# A minibinder for the Brevundimonas DUF2188 domain-containing protein

Our target is the DUF2188 domain-containing protein from Brevundimonas.

Target sequence: MTALSDTIQFTVIRGEGDWRVLRDGRDAGHFDFSVDAIESALVRATTLIEKGETVEVFVQDAAGQLRQVDPVGGEVLH

Starting binder sequence: SIGVSEEELEEALSEAIQEFIKEPGSIPPSIWLMKVSVSFIEKLKERYGLTERDLLELFDDYPDFAVYLAAYREVMRLLAKQ

Predicted complex (target, then binder):
């Protein structure tokens, strides 16, 4: 099952004792700290955007809700 | 855990935002976020004596704020390469 259209999605979620990055729902890294996972997702997203891809990044908040982050500026989108 | 509450984080972030709310004209949103992130992280380090390791642990408890440290590290990385 692929993402609809051409959009690539990175999702940062809390795992068991670590943080995971998913790319289009598939495992794309494990990190000890949330900041490291978020940084990895943002760097990869920026690289893909520079290549002309449409990319979205989501980060799991303290309540477990996914919040979209702007990969170019790092701004949290509502 | 680190001895900084969510309310203290929200207060420091609000203060960082207020420093740049009066910027003349519009600046690009990405530049504005970089300025806010640097101000926010520096306030936490100075006010609470936090190391970068402390911030990593703190933002695991409050991941809503983690993007600001990620942005801060990116800014510092870029400045180190210039």

None of these binders has been made or tested, so every structure and every effect on binding is a prediction.

## Binder helices 3 and 4 around target V35

We begin in the binder's helix 4, with A66->Y. The result is a large predicted loss. The alanine rests against target V35, and with tyrosine there, the binder can no longer be placed reliably on the target. An aromatic ring probably needs more room than this spot offers.

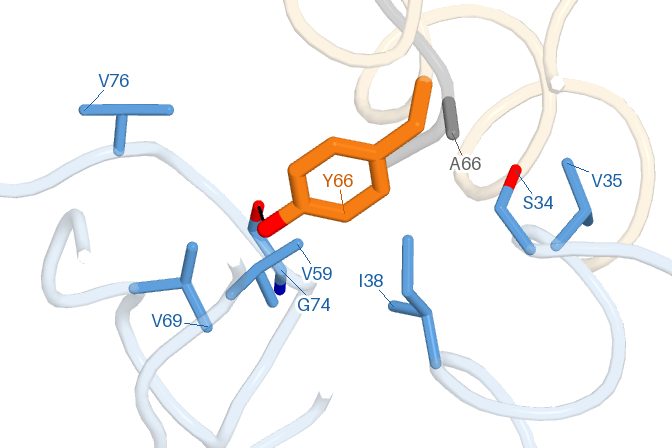
A66->Y near target S34, V35 and I38, with the old side chain in gray, the new one in orange and the target's residues in blue. Throughout, dashed lines are the polar contacts of just the one model drawn; the description keeps to bonds found in a majority of the models.

The next trial pairs L56->V with F59->S in helix 3, and computed binding goes down sharply. In the parent sequence, our best design so far, L56 lies against target F33 and V35, while F59 touches V35 and hydrogen-bonds through its backbone to target S34. The variant has no dependable binding position. Both mutations remove hydrophobic surface, a plausible cause, though we cannot separate their effects.

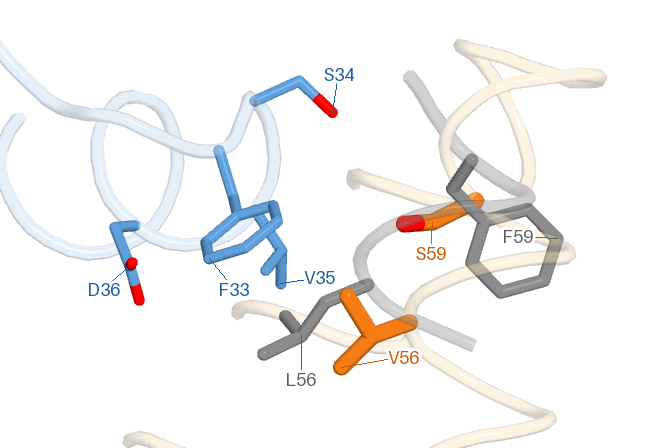
L56->V and F59->S beside target F33, S34, V35 and D36.

Back in helix 4, D64->K with V67->M is predicted to impair binding. Binder D64 sits against target D61, acid beside acid. The lysine, however, ends up near target R67, trading one like-charge pairing for another. Meanwhile, methionine extends the valine's contact with target G74 to V69, E75 and V76. Touching more of the target is evidently not enough to carry this pair.

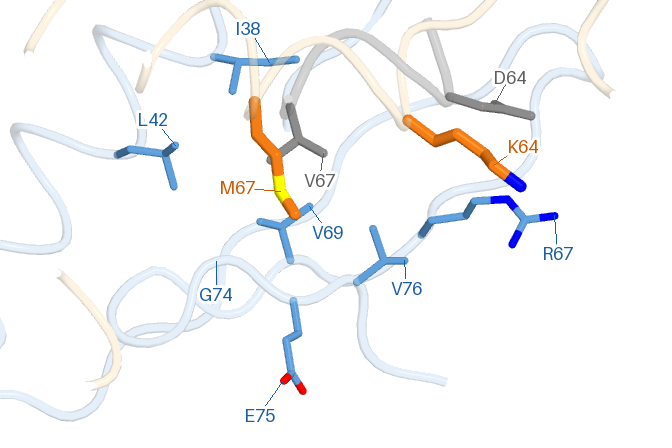
D64->K and V67->M with target residues including R67, V69, G74, E75 and V76.

Now take A66->Y together with V67->F. The modelled interface deteriorates badly. The small original side chains meet target V35 and G74, respectively, and the aromatic pair leaves no convincing complex. Since the tyrosine does that by itself, we learn little here about the phenylalanine.

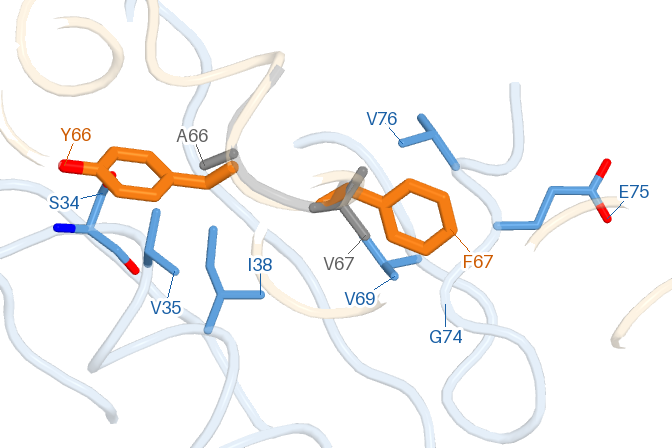
A66->Y and V67->F, with the variant laid onto the parent's pose near target V35, I38 and G74.

What about V67->T with L69->I? This is also a large predicted loss. Binder V67 and L69 normally touch target G74 and V35, but the variant's placement is too uncertain to assign contacts. Threonine brings a hydroxyl to a nonpolar position, and isoleucine moves a branch next to the helix backbone. Size hardly changes, so polarity or shape may be responsible.

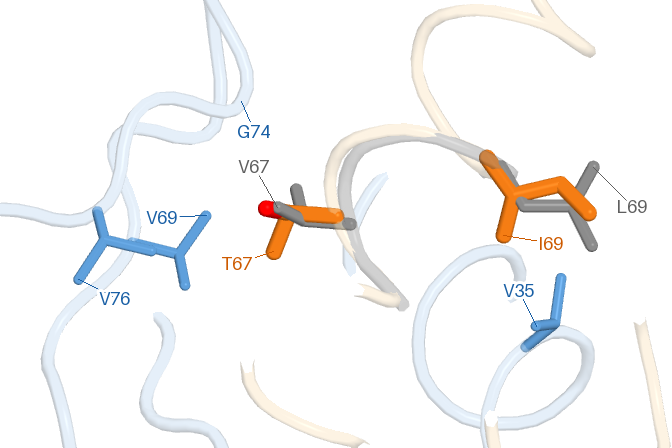
V67->T and L69->I near target V35, V69, G74 and V76.

Returning to helix 3, we try L56->P and F59->W, which are predicted to diminish binding severely. The original residues lie along target F33, S34 and V35, and no trustworthy arrangement replaces those contacts. Proline tends to disrupt helices, and tryptophan may crowd its neighbours. Either could account for the result.

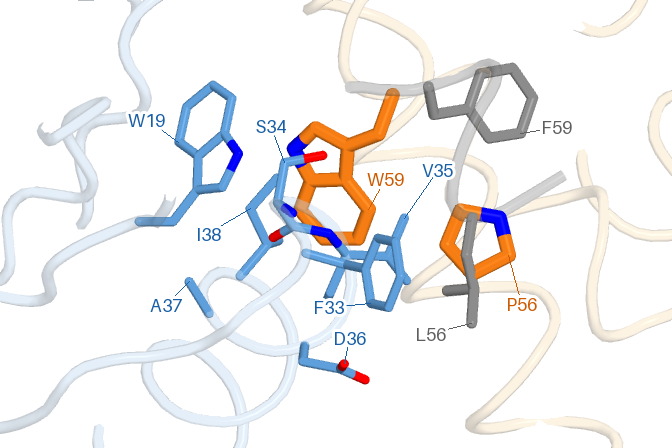
L56->P and F59->W, with the variant laid onto the parent's pose near target W19, F33, S34 and V35.

Then comes L56->Y on its own, and computed binding goes up. Tyrosine keeps the leucine's partners, target F33 and V35, although binder F59 loses its contact with V35. With no new partner to point to, the likely explanation is fit: a broad ring may cover this aromatic and aliphatic patch better. Y56 joins the parent sequence.

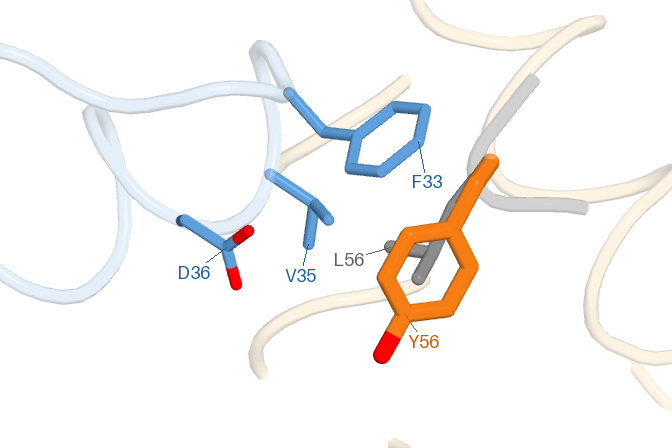
L56->Y beside target F33, V35 and D36.

## Facing the target loops around A62 and G74

On this new parent sequence, V67->F alone gives a large predicted loss. The valine now sits against target L42 and V69. Phenylalanine keeps L42, but gives up V69 for target G73 and G74. The ring may be too bulky to settle where valine does, so we keep V67.

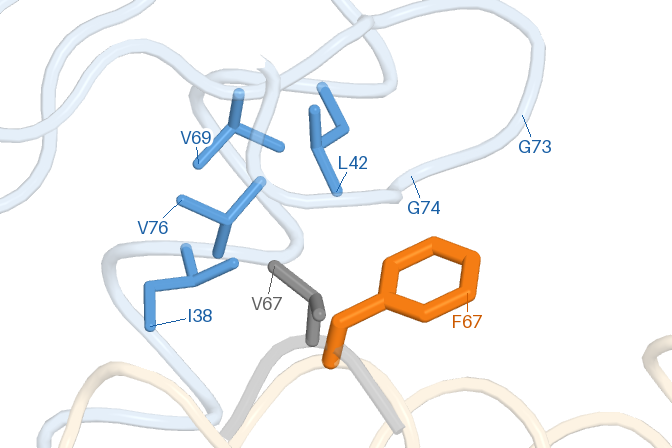
V67->F among target residues including L42, V69, G73 and G74.

Next, P24->K in a binder loop is combined with D64->E in helix 4. The modelled interface improves. Where proline has no lasting target contact, lysine forms a salt bridge with target E75. Glutamate still lies against the like-charged target D61, but adds a hydrogen bond to the backbone of target A62, presumably thanks to its longer reach. Elsewhere, binder A66 picks up target S34, and binder V67 lets go of target V69. Either mutation could supply the gain, and both carry forward.

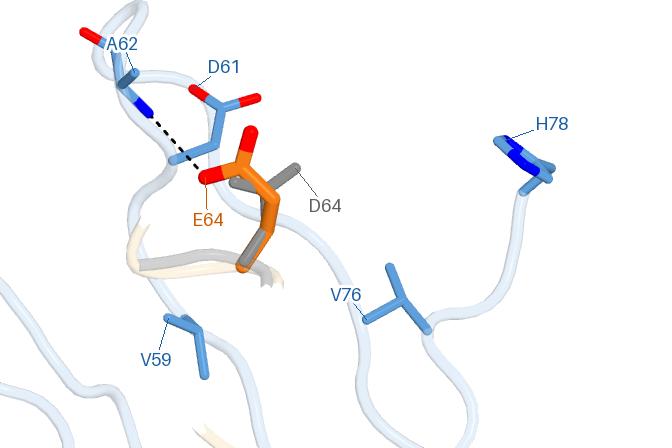
D64->E with target residues including V59, D61 and A62.

In binder helix 3, F59->M with D61->Q is predicted to boost binding. Methionine preserves the backbone hydrogen bond to target S34. Binder D61 only grazes target A62, and the glutamine only grazes target R14 and A62, so the contacts do not really explain the gain. Removing a negative charge near an acidic target might help. Both mutations enter the parent sequence.

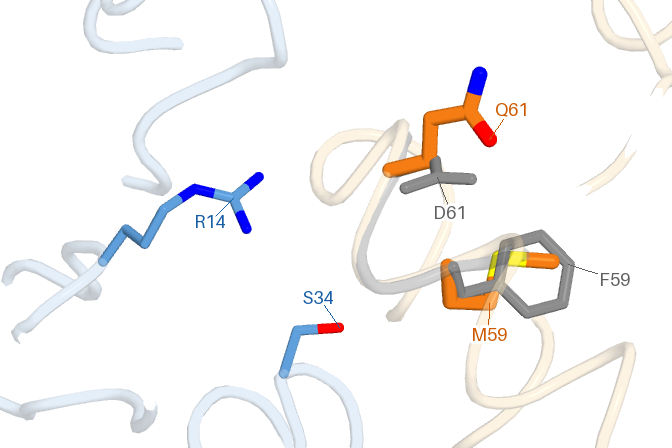
The binder's F59->M and D61->Q with target R14 and S34.

Now we combine L33->V in helix 2 with E64->L, and computed binding stays about level. The shorter valine keeps target G73 but loses G74. Leucine gives up the hydrogen bond to target A62, removes the like-charge pairing, and nestles against target V59, D61, R67 and V76. Binder V67 gains target G73, while binder K24 loses its salt bridge. These changes may cancel out, and the parent sequence stays.

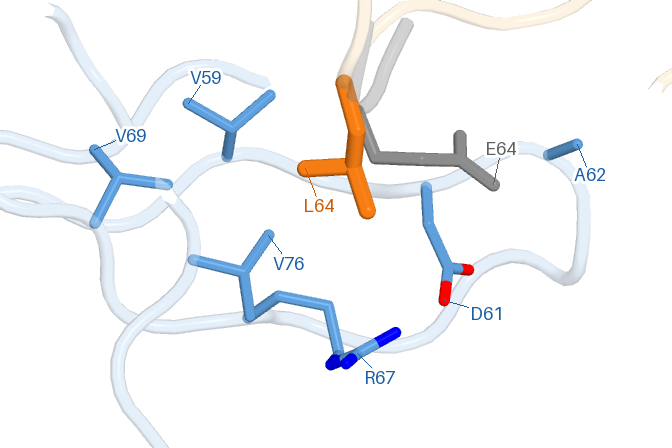
E64->L among target residues including V59, D61, A62, R67 and V76.

Pair the same L33->V with A66->Q, and computed binding goes down steeply. In the parent sequence, L33 touches target G73 and G74, and A66 tucks against target S34 and V35. The variant finds no reliable seat. Because V33 is tolerated in the previous trial, suspicion falls on glutamine, which, like tyrosine, may be too large for position 66.

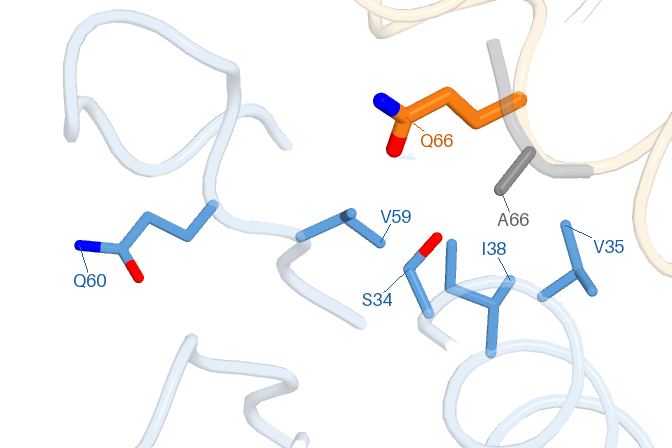
A66->Q near target S34, V35, I38, V59 and Q60.

## Polar contacts at the target helix and its surroundings

The next trial makes D60->M in helix 3 and R73->A in helix 4. Together they are predicted to impair binding greatly. Binder D60 lies against target W19 and F33, hydrogen-bonds to W19 and to the side chain and backbone of S34, and bonds through its own backbone to target R14. Binder R73 touches target V35 and forms salt bridges with D36 and E39. Nonpolar side chains cannot reproduce that polar chemistry, which may be why no credible complex emerges.

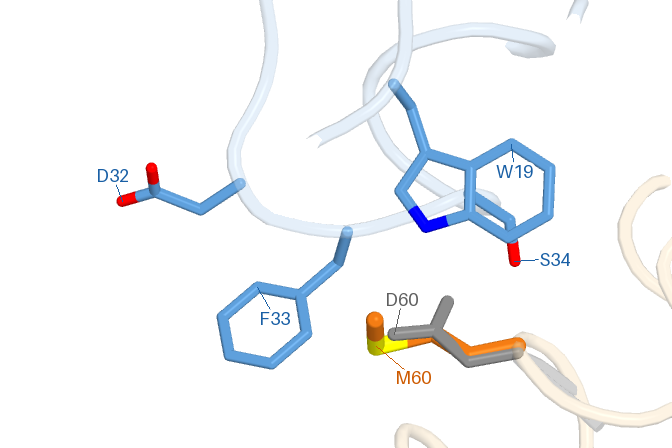
D60->M, with the variant laid onto the parent's pose near target W19, D32, F33 and S34.

With Q61->M in helix 3, predicted binding is essentially unchanged. Glutamine and methionine both just brush target R14 and A62. This position seems peripheral enough to accept either neutral side chain, and we keep Q61.

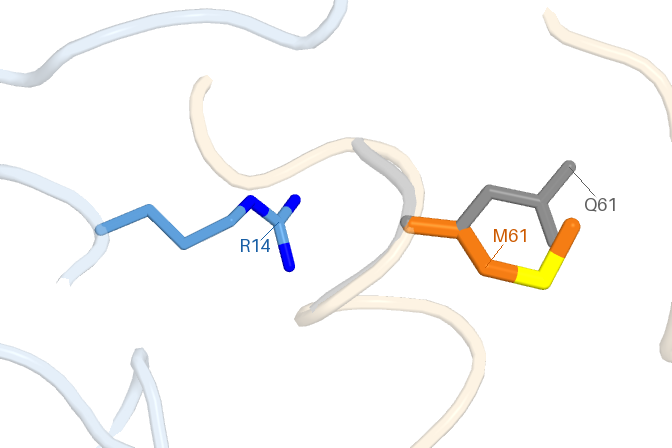
Q61->M near target R14.

Farther along helix 4, R77->Y brings neither a predicted gain nor a loss. The arginine forms a salt bridge with target E39, whereas tyrosine makes no persistent contact. That bridge appears dispensable, perhaps because binder R73 also pairs with E39. The parent sequence retains R77.

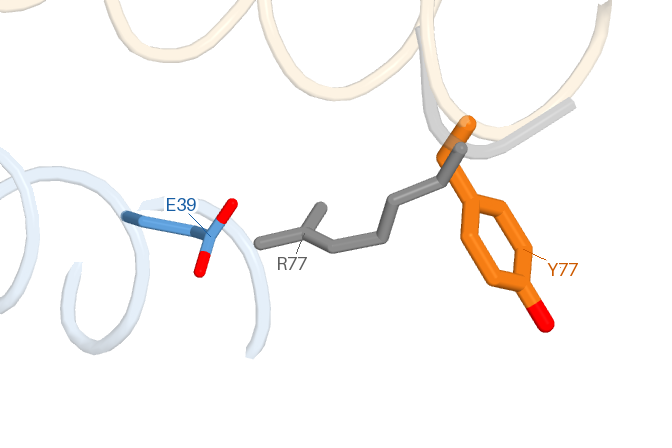
R77->Y near target E39.

Now consider D60->V with E64->N. The modelled interface deteriorates markedly. Asparagine keeps the hydrogen bond to the backbone of target A62, but valine retains only target F33, losing the bonds to R14, W19 and S34. The binder shifts: its S30 meets target D70 and its Y56 touches and hydrogen-bonds to target D36, while K24 and L33 lose their hold on the target loop from G73 to E75. Losing the aspartate's network is the likelier cause, although this trial does not isolate it.

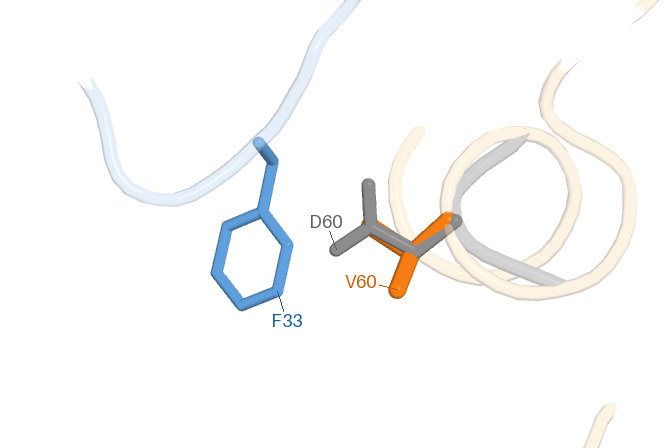
D60->V beside target F33, with the parent binder laid onto the new pose.

In the loop between binder helices 3 and 4, Y62->W is predicted to diminish binding substantially. Tyrosine leans on target A62. Tryptophan finds no consistent partner, and the binder adopts a different position altogether. Perhaps the larger ring disturbs the turn that presents the neighbouring binder residues D60 and P63.

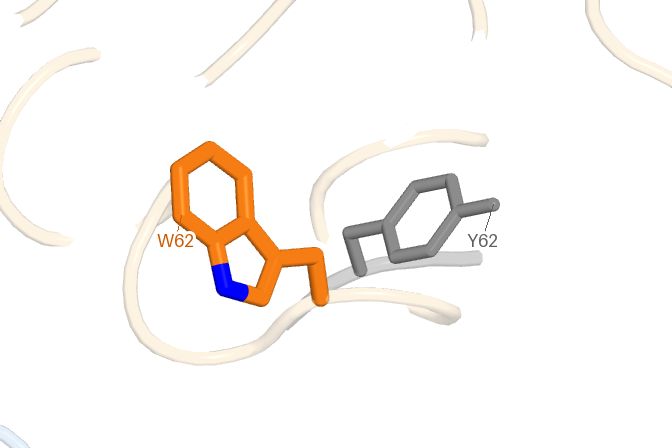
Y62->W, with the parent binder laid onto the new pose and no target residue close enough to draw.

## The interface as a whole

The best design in this series carries P24->K, L56->Y, F59->M, D61->Q and D64->E. It shows a large predicted gain over the start, and its interface is modelled with confidence.

Best binder sequence: SIGVSEEELEEALSEAIQEFIKEKGSIPPSIWLMKVSVSFIEKLKERYGLTERDLYELMDQYPEFAVYLAAYREVMRLLAKQ

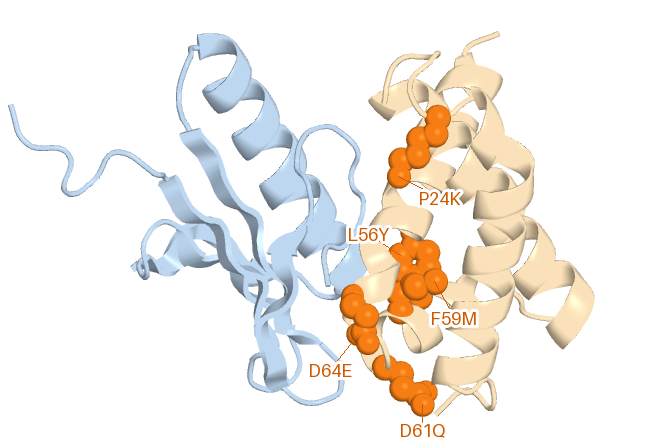
The whole final complex, with the target in pale blue, the binder in pale orange and the side chains that differ from the start as orange spheres.

So what does this target want? Around target F33, S34 and V35, the predictions favor close packing, with tyrosine at binder position 56, a small alanine at 66 and leucine at 69. Next door, they favor aspartate at 60, hydrogen-bonded to target R14, W19 and S34. Binder Y62 and P63 continue that surface across target A62, D61 and W19, and binder R73 answers the acidic target D36 and E39. The case for D60, L69 and R73 rests on contacts and paired mutations, while P63 is never varied.

Toward the target's loops, the predictions favor a compact valine at binder position 67, with binder P29 and L33 covering target V72 to G74. Lysine at 24, reaching target E75, and glutamate at 64, reaching the backbone of target A62, are favored as a pair, as are binder M59 and Q61. Binder positions 33, 61, 64 and 77 show some latitude.

The changes to avoid, on these predictions, are extra bulk at binder positions 62, 66 and 67, shrinking 56 and 59 together, proline at 56 alongside tryptophan at 59, and combinations that strip the charged side chains from 60 or 73.